A lysine on one strand of the target is cradled by the binder's long loop, which both packs against it and hydrogen-bonds to it. The target is a chemotaxis phosphatase CheX-like domain-containing protein from Thermodesulfobacteriota, and the binder is a 64-residue miniprotein whose loop joins two helices. All structures and changes in binding described here are computed, not measured.

Target sequence: MQASSISDYIKKAVEEVIGTYLAKTPVLKDTKVKRENTELKDISVIIGLASEKLEGVFIVSYDKRIIFDFMKNVLGENVEEINKDVIDAGGELTNQICGVFRREFEKTGITLQASTPSIVTGKDHKIEIPSKIPRMVFLYQIDGNKDLMIEFGLVKK

Starting binder: MTPHARRADELQDELFALRDELNEKYAPEDPNMPHFAPGAPHPSKEDRARFKNLMDAFVAELRK

That lysine is target K32. The binder's first helix runs past target K156, V155 and P134, while its second lies against target residues including I6, M136 and F105. Each mutant is compared with the reference, the best design so far.

## Mutant 1: D56M

What does D56M do to the predicted strength of the complex? It weakens it greatly. In the second helix, binder D56 rests against target S5 and hydrogen-bonds to the backbone of I6. Methionine cannot supply the same polar bond, which may matter in this design, but the mutant has no reliable pose to inspect.

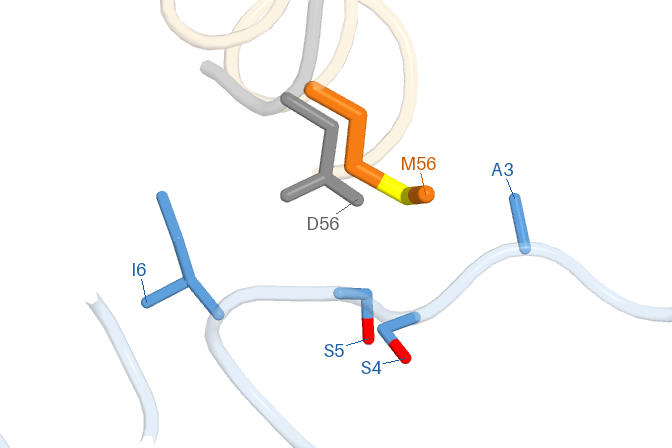
D56M overlaid on the reference pose, with the old side chain gray, the new one orange and target S4, S5 and I6 blue. Each close-up shows one of several predicted models, with close polar atoms joined by dashes; only those that persist from model to model count as bonds in the text.

## Mutant 2: A40S, R48Y, D56G

Would the binder be expected to bind better or worse after A40S, R48Y and D56G? Much worse. Binder A40 only grazes target K32, and binder R48 only grazes target D30 and T31. Glycine removes the side chain that bonds to target I6 and tends to destabilize helices. That makes D56G a suspect, though the mutations come together and the resulting pose is uncertain.

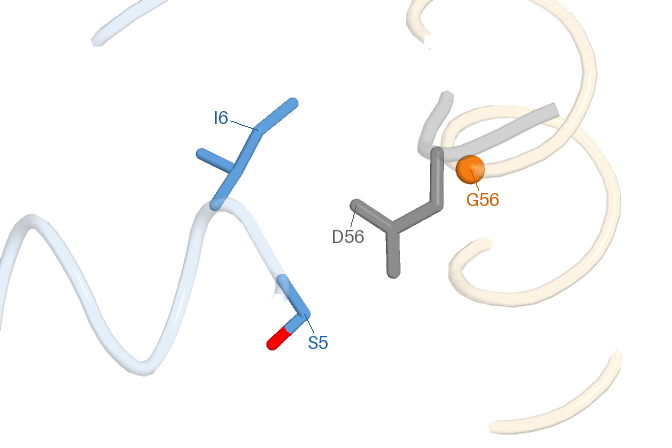
D56G overlaid on the reference pose beside target S5 and I6.

## Mutant 3: F16Y, A27Q, V59S

In the computational model, do F16Y, A27Q and V59S tighten or loosen the complex? They loosen it sharply, leaving no dependable pose. Binder F16 lies against target P134 and V155, and binder V59 against target F105 and T108, while binder A27 has no steady partner. Two nonpolar side chains at the interface become more polar, but the loss cannot be assigned to either.

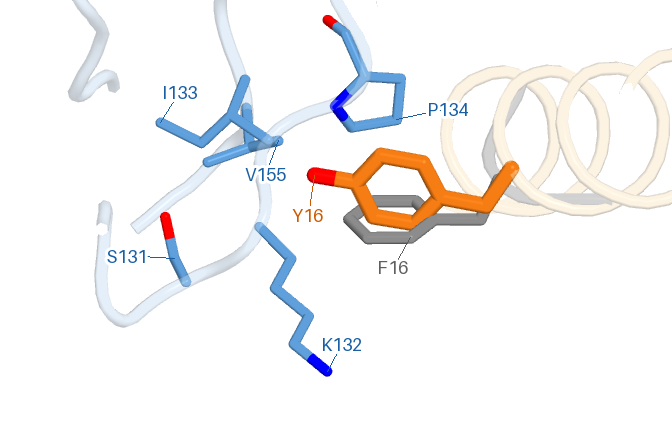
F16Y overlaid on the reference pose near target P134 and V155.

## Mutant 4: Y26R, A27M, P41I

What do Y26R, A27M and P41I do to predicted binding? They weaken it severely, and the binder cannot be placed with confidence. In the reference, binder Y26 brushes target R35, and the backbone of binder P41 bonds to target K32. The new arginine might repel R35, or losing proline might let the loop wander.

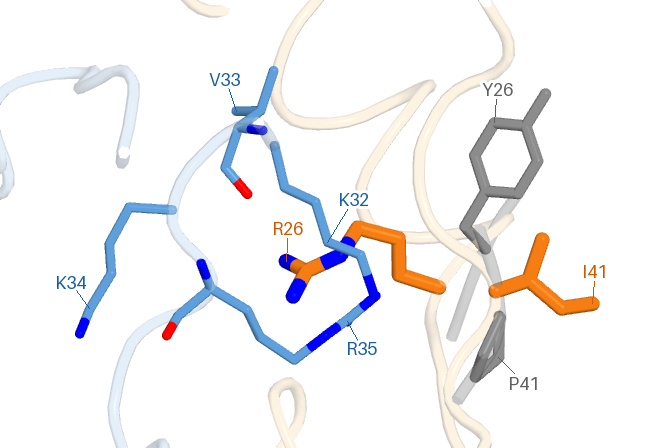
Y26R and P41I overlaid on the reference pose beside target K32 through R35.

## Mutant 5: D56L

Should D56L make predicted binding better or worse? Far worse, again without a trustworthy pose. Leucine suits a helix, but its side chain cannot hydrogen-bond to the backbone of target I6. The starting design, still the reference, seems to depend on its aspartate here.

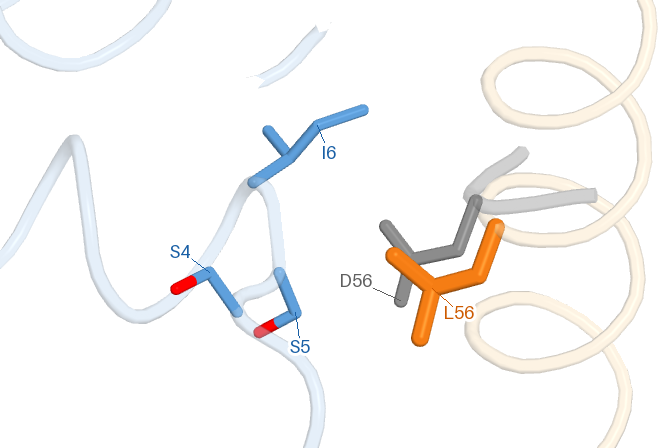
D56L overlaid on the reference pose beside target S4, S5 and I6.

## Mutant 6: H35Q

Does H35Q tighten or loosen the modelled complex? It tightens it greatly, and this mutant becomes the reference. In the binder's loop, H35 nestles among target K32, K34, R35 and T38, bonding to K32 through its own backbone and to the backbone of R35. Glutamine keeps all this and adds a hydrogen bond to the backbone of target V33. Its flexible amide, both donor and acceptor, probably matches this stretch of backbone better than a rigid ring does.

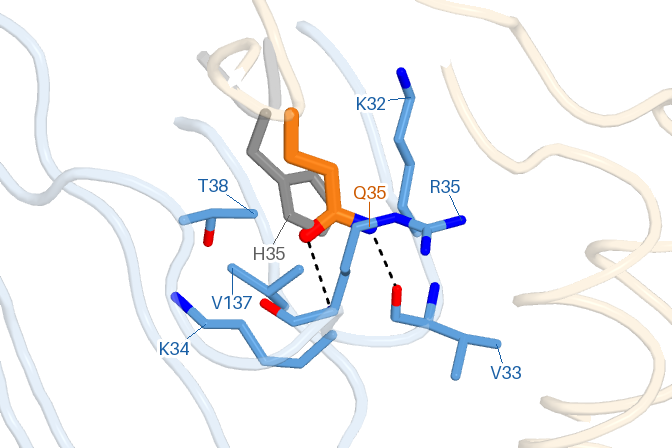
H35Q among target K32, V33, K34, R35 and T38.

## Mutant 7: R19A, A27S, F36Y

What do R19A, A27S and F36Y do to the computed strength of the complex? They weaken it greatly. Binder R19 lies on target V33 and P134 and bonds to the backbone of K132, beyond alanine's reach. Binder F36 meets target V137, L139 and M149, where a hydroxyl may be unwelcome, while binder A27 merely skims target R35. With no credible pose, the cause remains open.

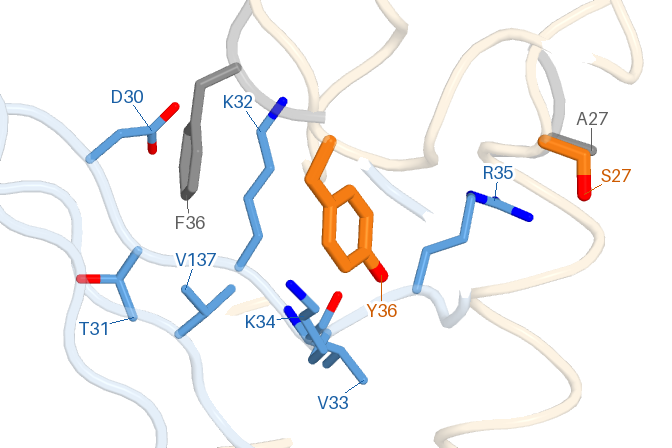
F36Y and A27S overlaid on the reference pose near target D30, K32, R35 and V137.

## Mutant 8: H42K

Would the binder bind better or worse after H42K? Much worse, the prediction says. Binder H42, in the loop, hydrogen-bonds to target D30. Lysine looks like a natural partner for an aspartate, yet no convincing pose emerges, and the contacts do not explain why.

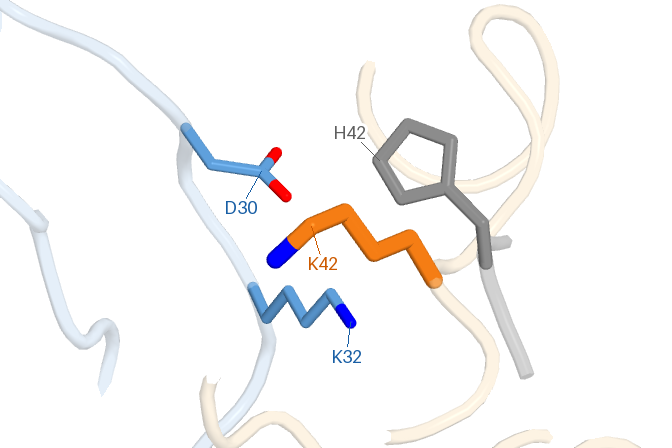
H42K overlaid on the reference pose beside target D30 and K32.

## Mutant 9: H42K, R48L, K52A

In the model, do H42K, R48L and K52A together tighten or loosen the complex? They tighten it, and all three join H35Q in the reference. Where binder R48 hardly reached target D30 and T31, leucine settles against T31 and K32. Binder A52 keeps the old lysine's contact with target M136, while binder K42 only brushes target D30.

Since H42K alone is harmful, the second-helix mutations appear to compensate, perhaps by adding nonpolar packing and removing positive charge near target K32. Their separate shares are unknown.

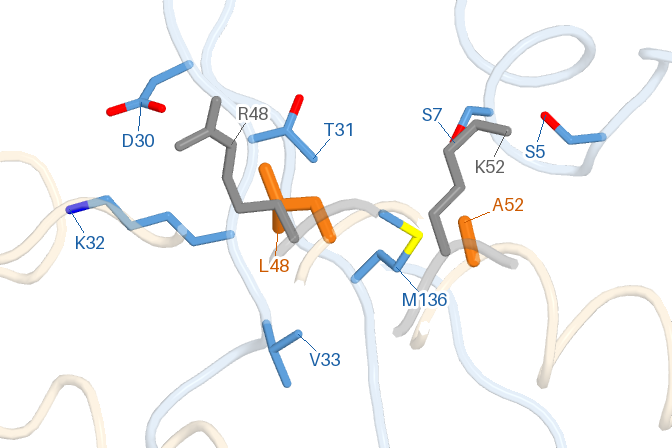
R48L and K52A with target T31, K32 and M136.

## Mutant 10: F16E

What does F16E do to the predicted strength of the complex? Nothing notable, so the reference stands. In the first helix, glutamate keeps the contact with target P134 but loses V155, while binder A8 gains contact with target K156. An aromatic ring seems dispensable here.

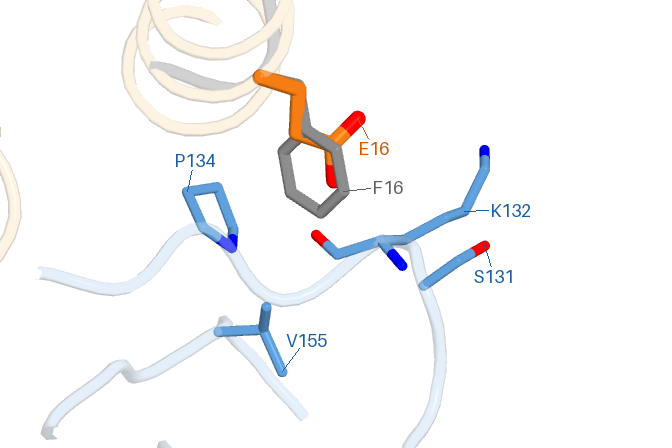
F16E near target K132, P134 and V155.

## Mutant 11: R19I, A27S, L62M

Is binding expected to be better or worse after R19I, A27S and L62M? Worse. Binder I19 still meets target V33 and P134 but loses the hydrogen bond to the K132 backbone. Binder S27 remains marginal, and M62 trades a backbone hydrogen bond to target K53 for packing against it. The lost polar bonds are a plausible cause, though no mutation is isolated.

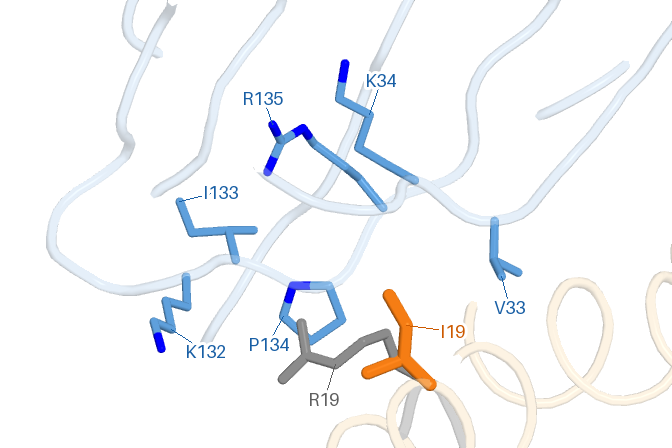
R19I beside target V33, K132 and P134.

## Mutant 12: Q35Y, F36M, D56L

Do Q35Y, F36M and D56L tighten or loosen the modelled complex? Neither; it is about the same, and none is kept. Binder Y35 retains the bond to the backbone of target V33 but loses that to R35. Binder M36 stays on target V137 and M149, exchanging D30 and L139 for T38 and E39. Binder L56 packs against target I6 in place of the hydrogen bond. D56L, so costly in the starting design, is tolerated here, perhaps because the interface is now better supported elsewhere.

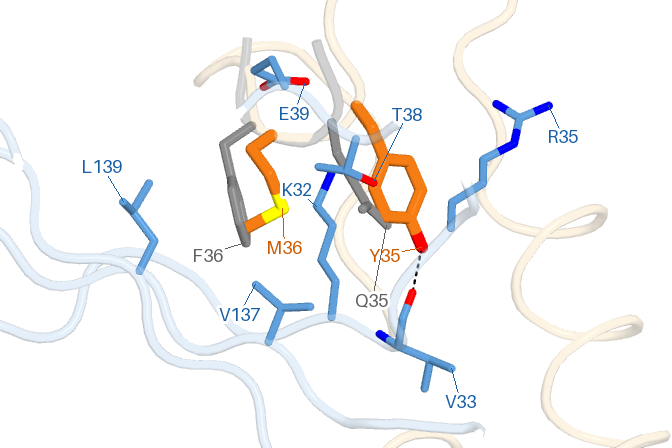
F36M and Q35Y among target K32, V33, R35, T38, E39 and V137.

## Mutant 13: L62V

What does L62V do to predicted binding? It strengthens it, and the mutation enters the reference. Near the end of the second helix, binder L62 touches target L54 and K156 and bonds through its backbone to K53. Valine packs against target K53 and L54, giving up that bond and the K156 contact, while the backbone of binder A5 gains a hydrogen bond to target K156. The shorter side chain may leave that lysine room to engage the first helix.

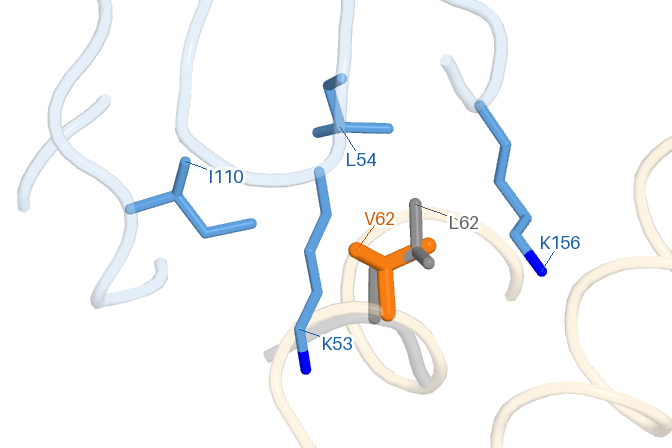
L62V with target K53, L54, I110 and K156.

## Mutant 14: Y26L, P28I, A40D

Would the binder bind better or worse after Y26L, P28I and A40D? Worse, by the computation. Binder Y26 and P28 both engage target R35, and neither replacement holds a steady contact. Binder D40 forms salt bridges with target K32 and R35, but the loop's bonding shifts, and binder Q35 loses its backbone bond to target K32. The new charge pairs apparently fail to repay what is lost.

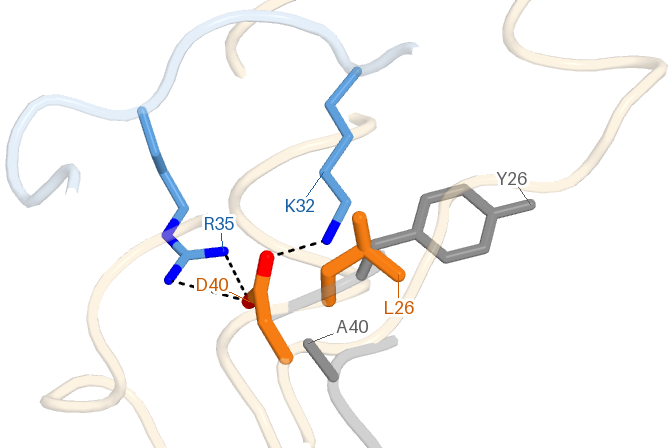
A40D and Y26L beside target K32 and R35.

## Mutant 15: A5Q, F36Y, F51W

In the model, do A5Q, F36Y and F51W tighten or loosen the complex? They loosen it. Binder Q5 loses the backbone bond to target K156, and binder Y36 loses touch with target D30 and L139. Binder W51 keeps the same partners, target V33, P134, R135 and M136. The contacts point toward the first two mutations without clearing the third.

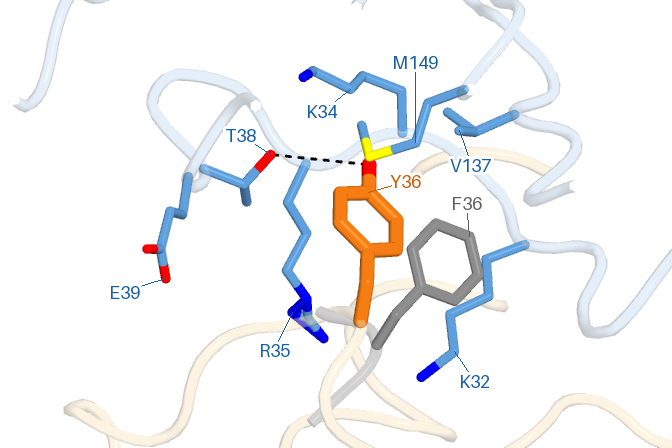
F36Y near target K32, V137 and M149.

## Mutant 16: F36Y

What does F36Y alone do to the computed strength of the complex? It weakens it. Tyrosine keeps all of phenylalanine's partners and adds target T38, while neighboring binder Q35 loses contact with target K34. The hydroxyl may be costly to bury near nonpolar target V137, L139 and M149, which would also fit methionine being tolerated here in mutant 12.

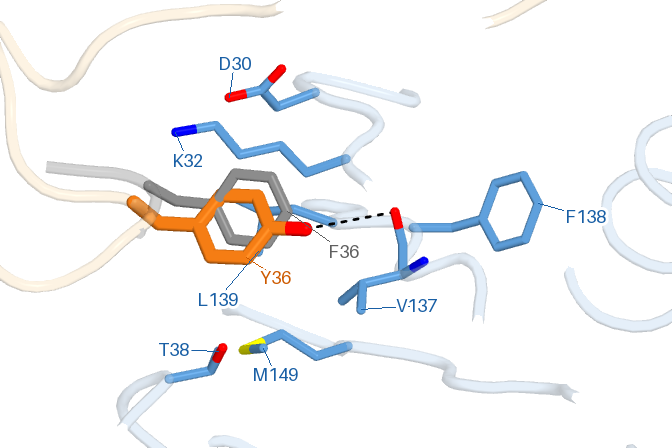
F36Y among target D30, K32, T38, V137, L139 and M149.

## Mutant 17: E14Q

Would predicted binding be better or worse after E14Q? Neither; it should be similar, and the reference stays. This first-helix position has no lasting contact with the target as either residue, so removing its charge probably matters little.

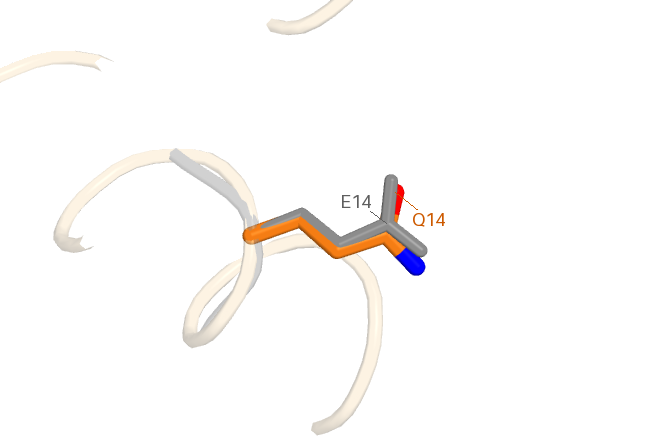
E14Q, with no target residue close enough to be drawn.

## Mutant 18: A5E, N23L, P31E

Do A5E, N23L and P31E tighten or loosen the modelled complex? Neither, and they are not carried forward. Binder E5 loses the backbone bond to target K156. Binder L23 loses a backbone bond to target R35 but still packs there and also reaches V33, while binder position 31 remains without a steady partner. The added packing may offset the lost bonds.

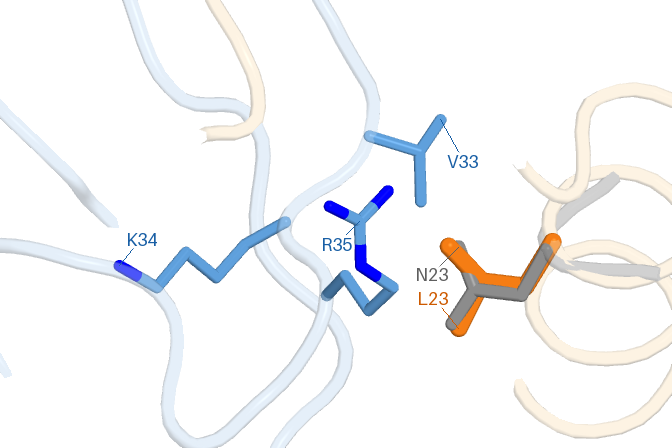
N23L beside target V33, K34 and R35.

## What the target wants

The best design carries H35Q, H42K, R48L, K52A and L62V, and is predicted to bind far better than the start.

Final binder: MTPHARRADELQDELFALRDELNEKYAPEDPNMPQFAPGAPKPSKEDLARFANLMDAFVAEVRK

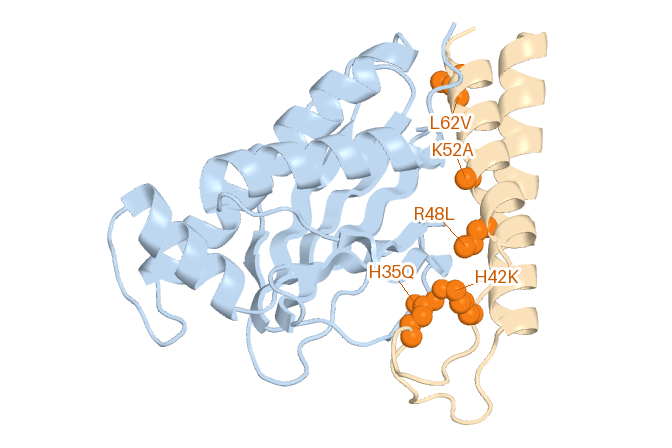
The final complex, with the target pale blue, the binder pale orange and side chains that differ from the start as orange spheres.

The predictions favor a loop that follows target K32 through R35 closely. The clearest preference is glutamine at binder position 35, bonding to the target's backbone. Beside it, phenylalanine suits position 36, over target V137, L139 and M149. Binder K42 forms a salt bridge with target D30 in the final complex, but is favored only in the company of L48 and A52.

Along the second helix, the favored surface is largely nonpolar: leucine at 48, alanine at 52 and valine rather than leucine at 62. Binder F51, M55, F58 and V59 complete that face, though none is tested alone. On the first helix, binder D9 and Q12 hold target K156, and arginine at 19 seems worth keeping for its bond to the backbone of target K132. Binder positions 14 and 16 tolerate glutamine and glutamate, respectively.

The predictions discourage tyrosine at binder position 36, H42K on its own and replacing binder D56 in an otherwise unimproved design. More tentatively, they argue against giving up the contacts of binder Y26 and P28 with target R35, even in exchange for new salt bridges.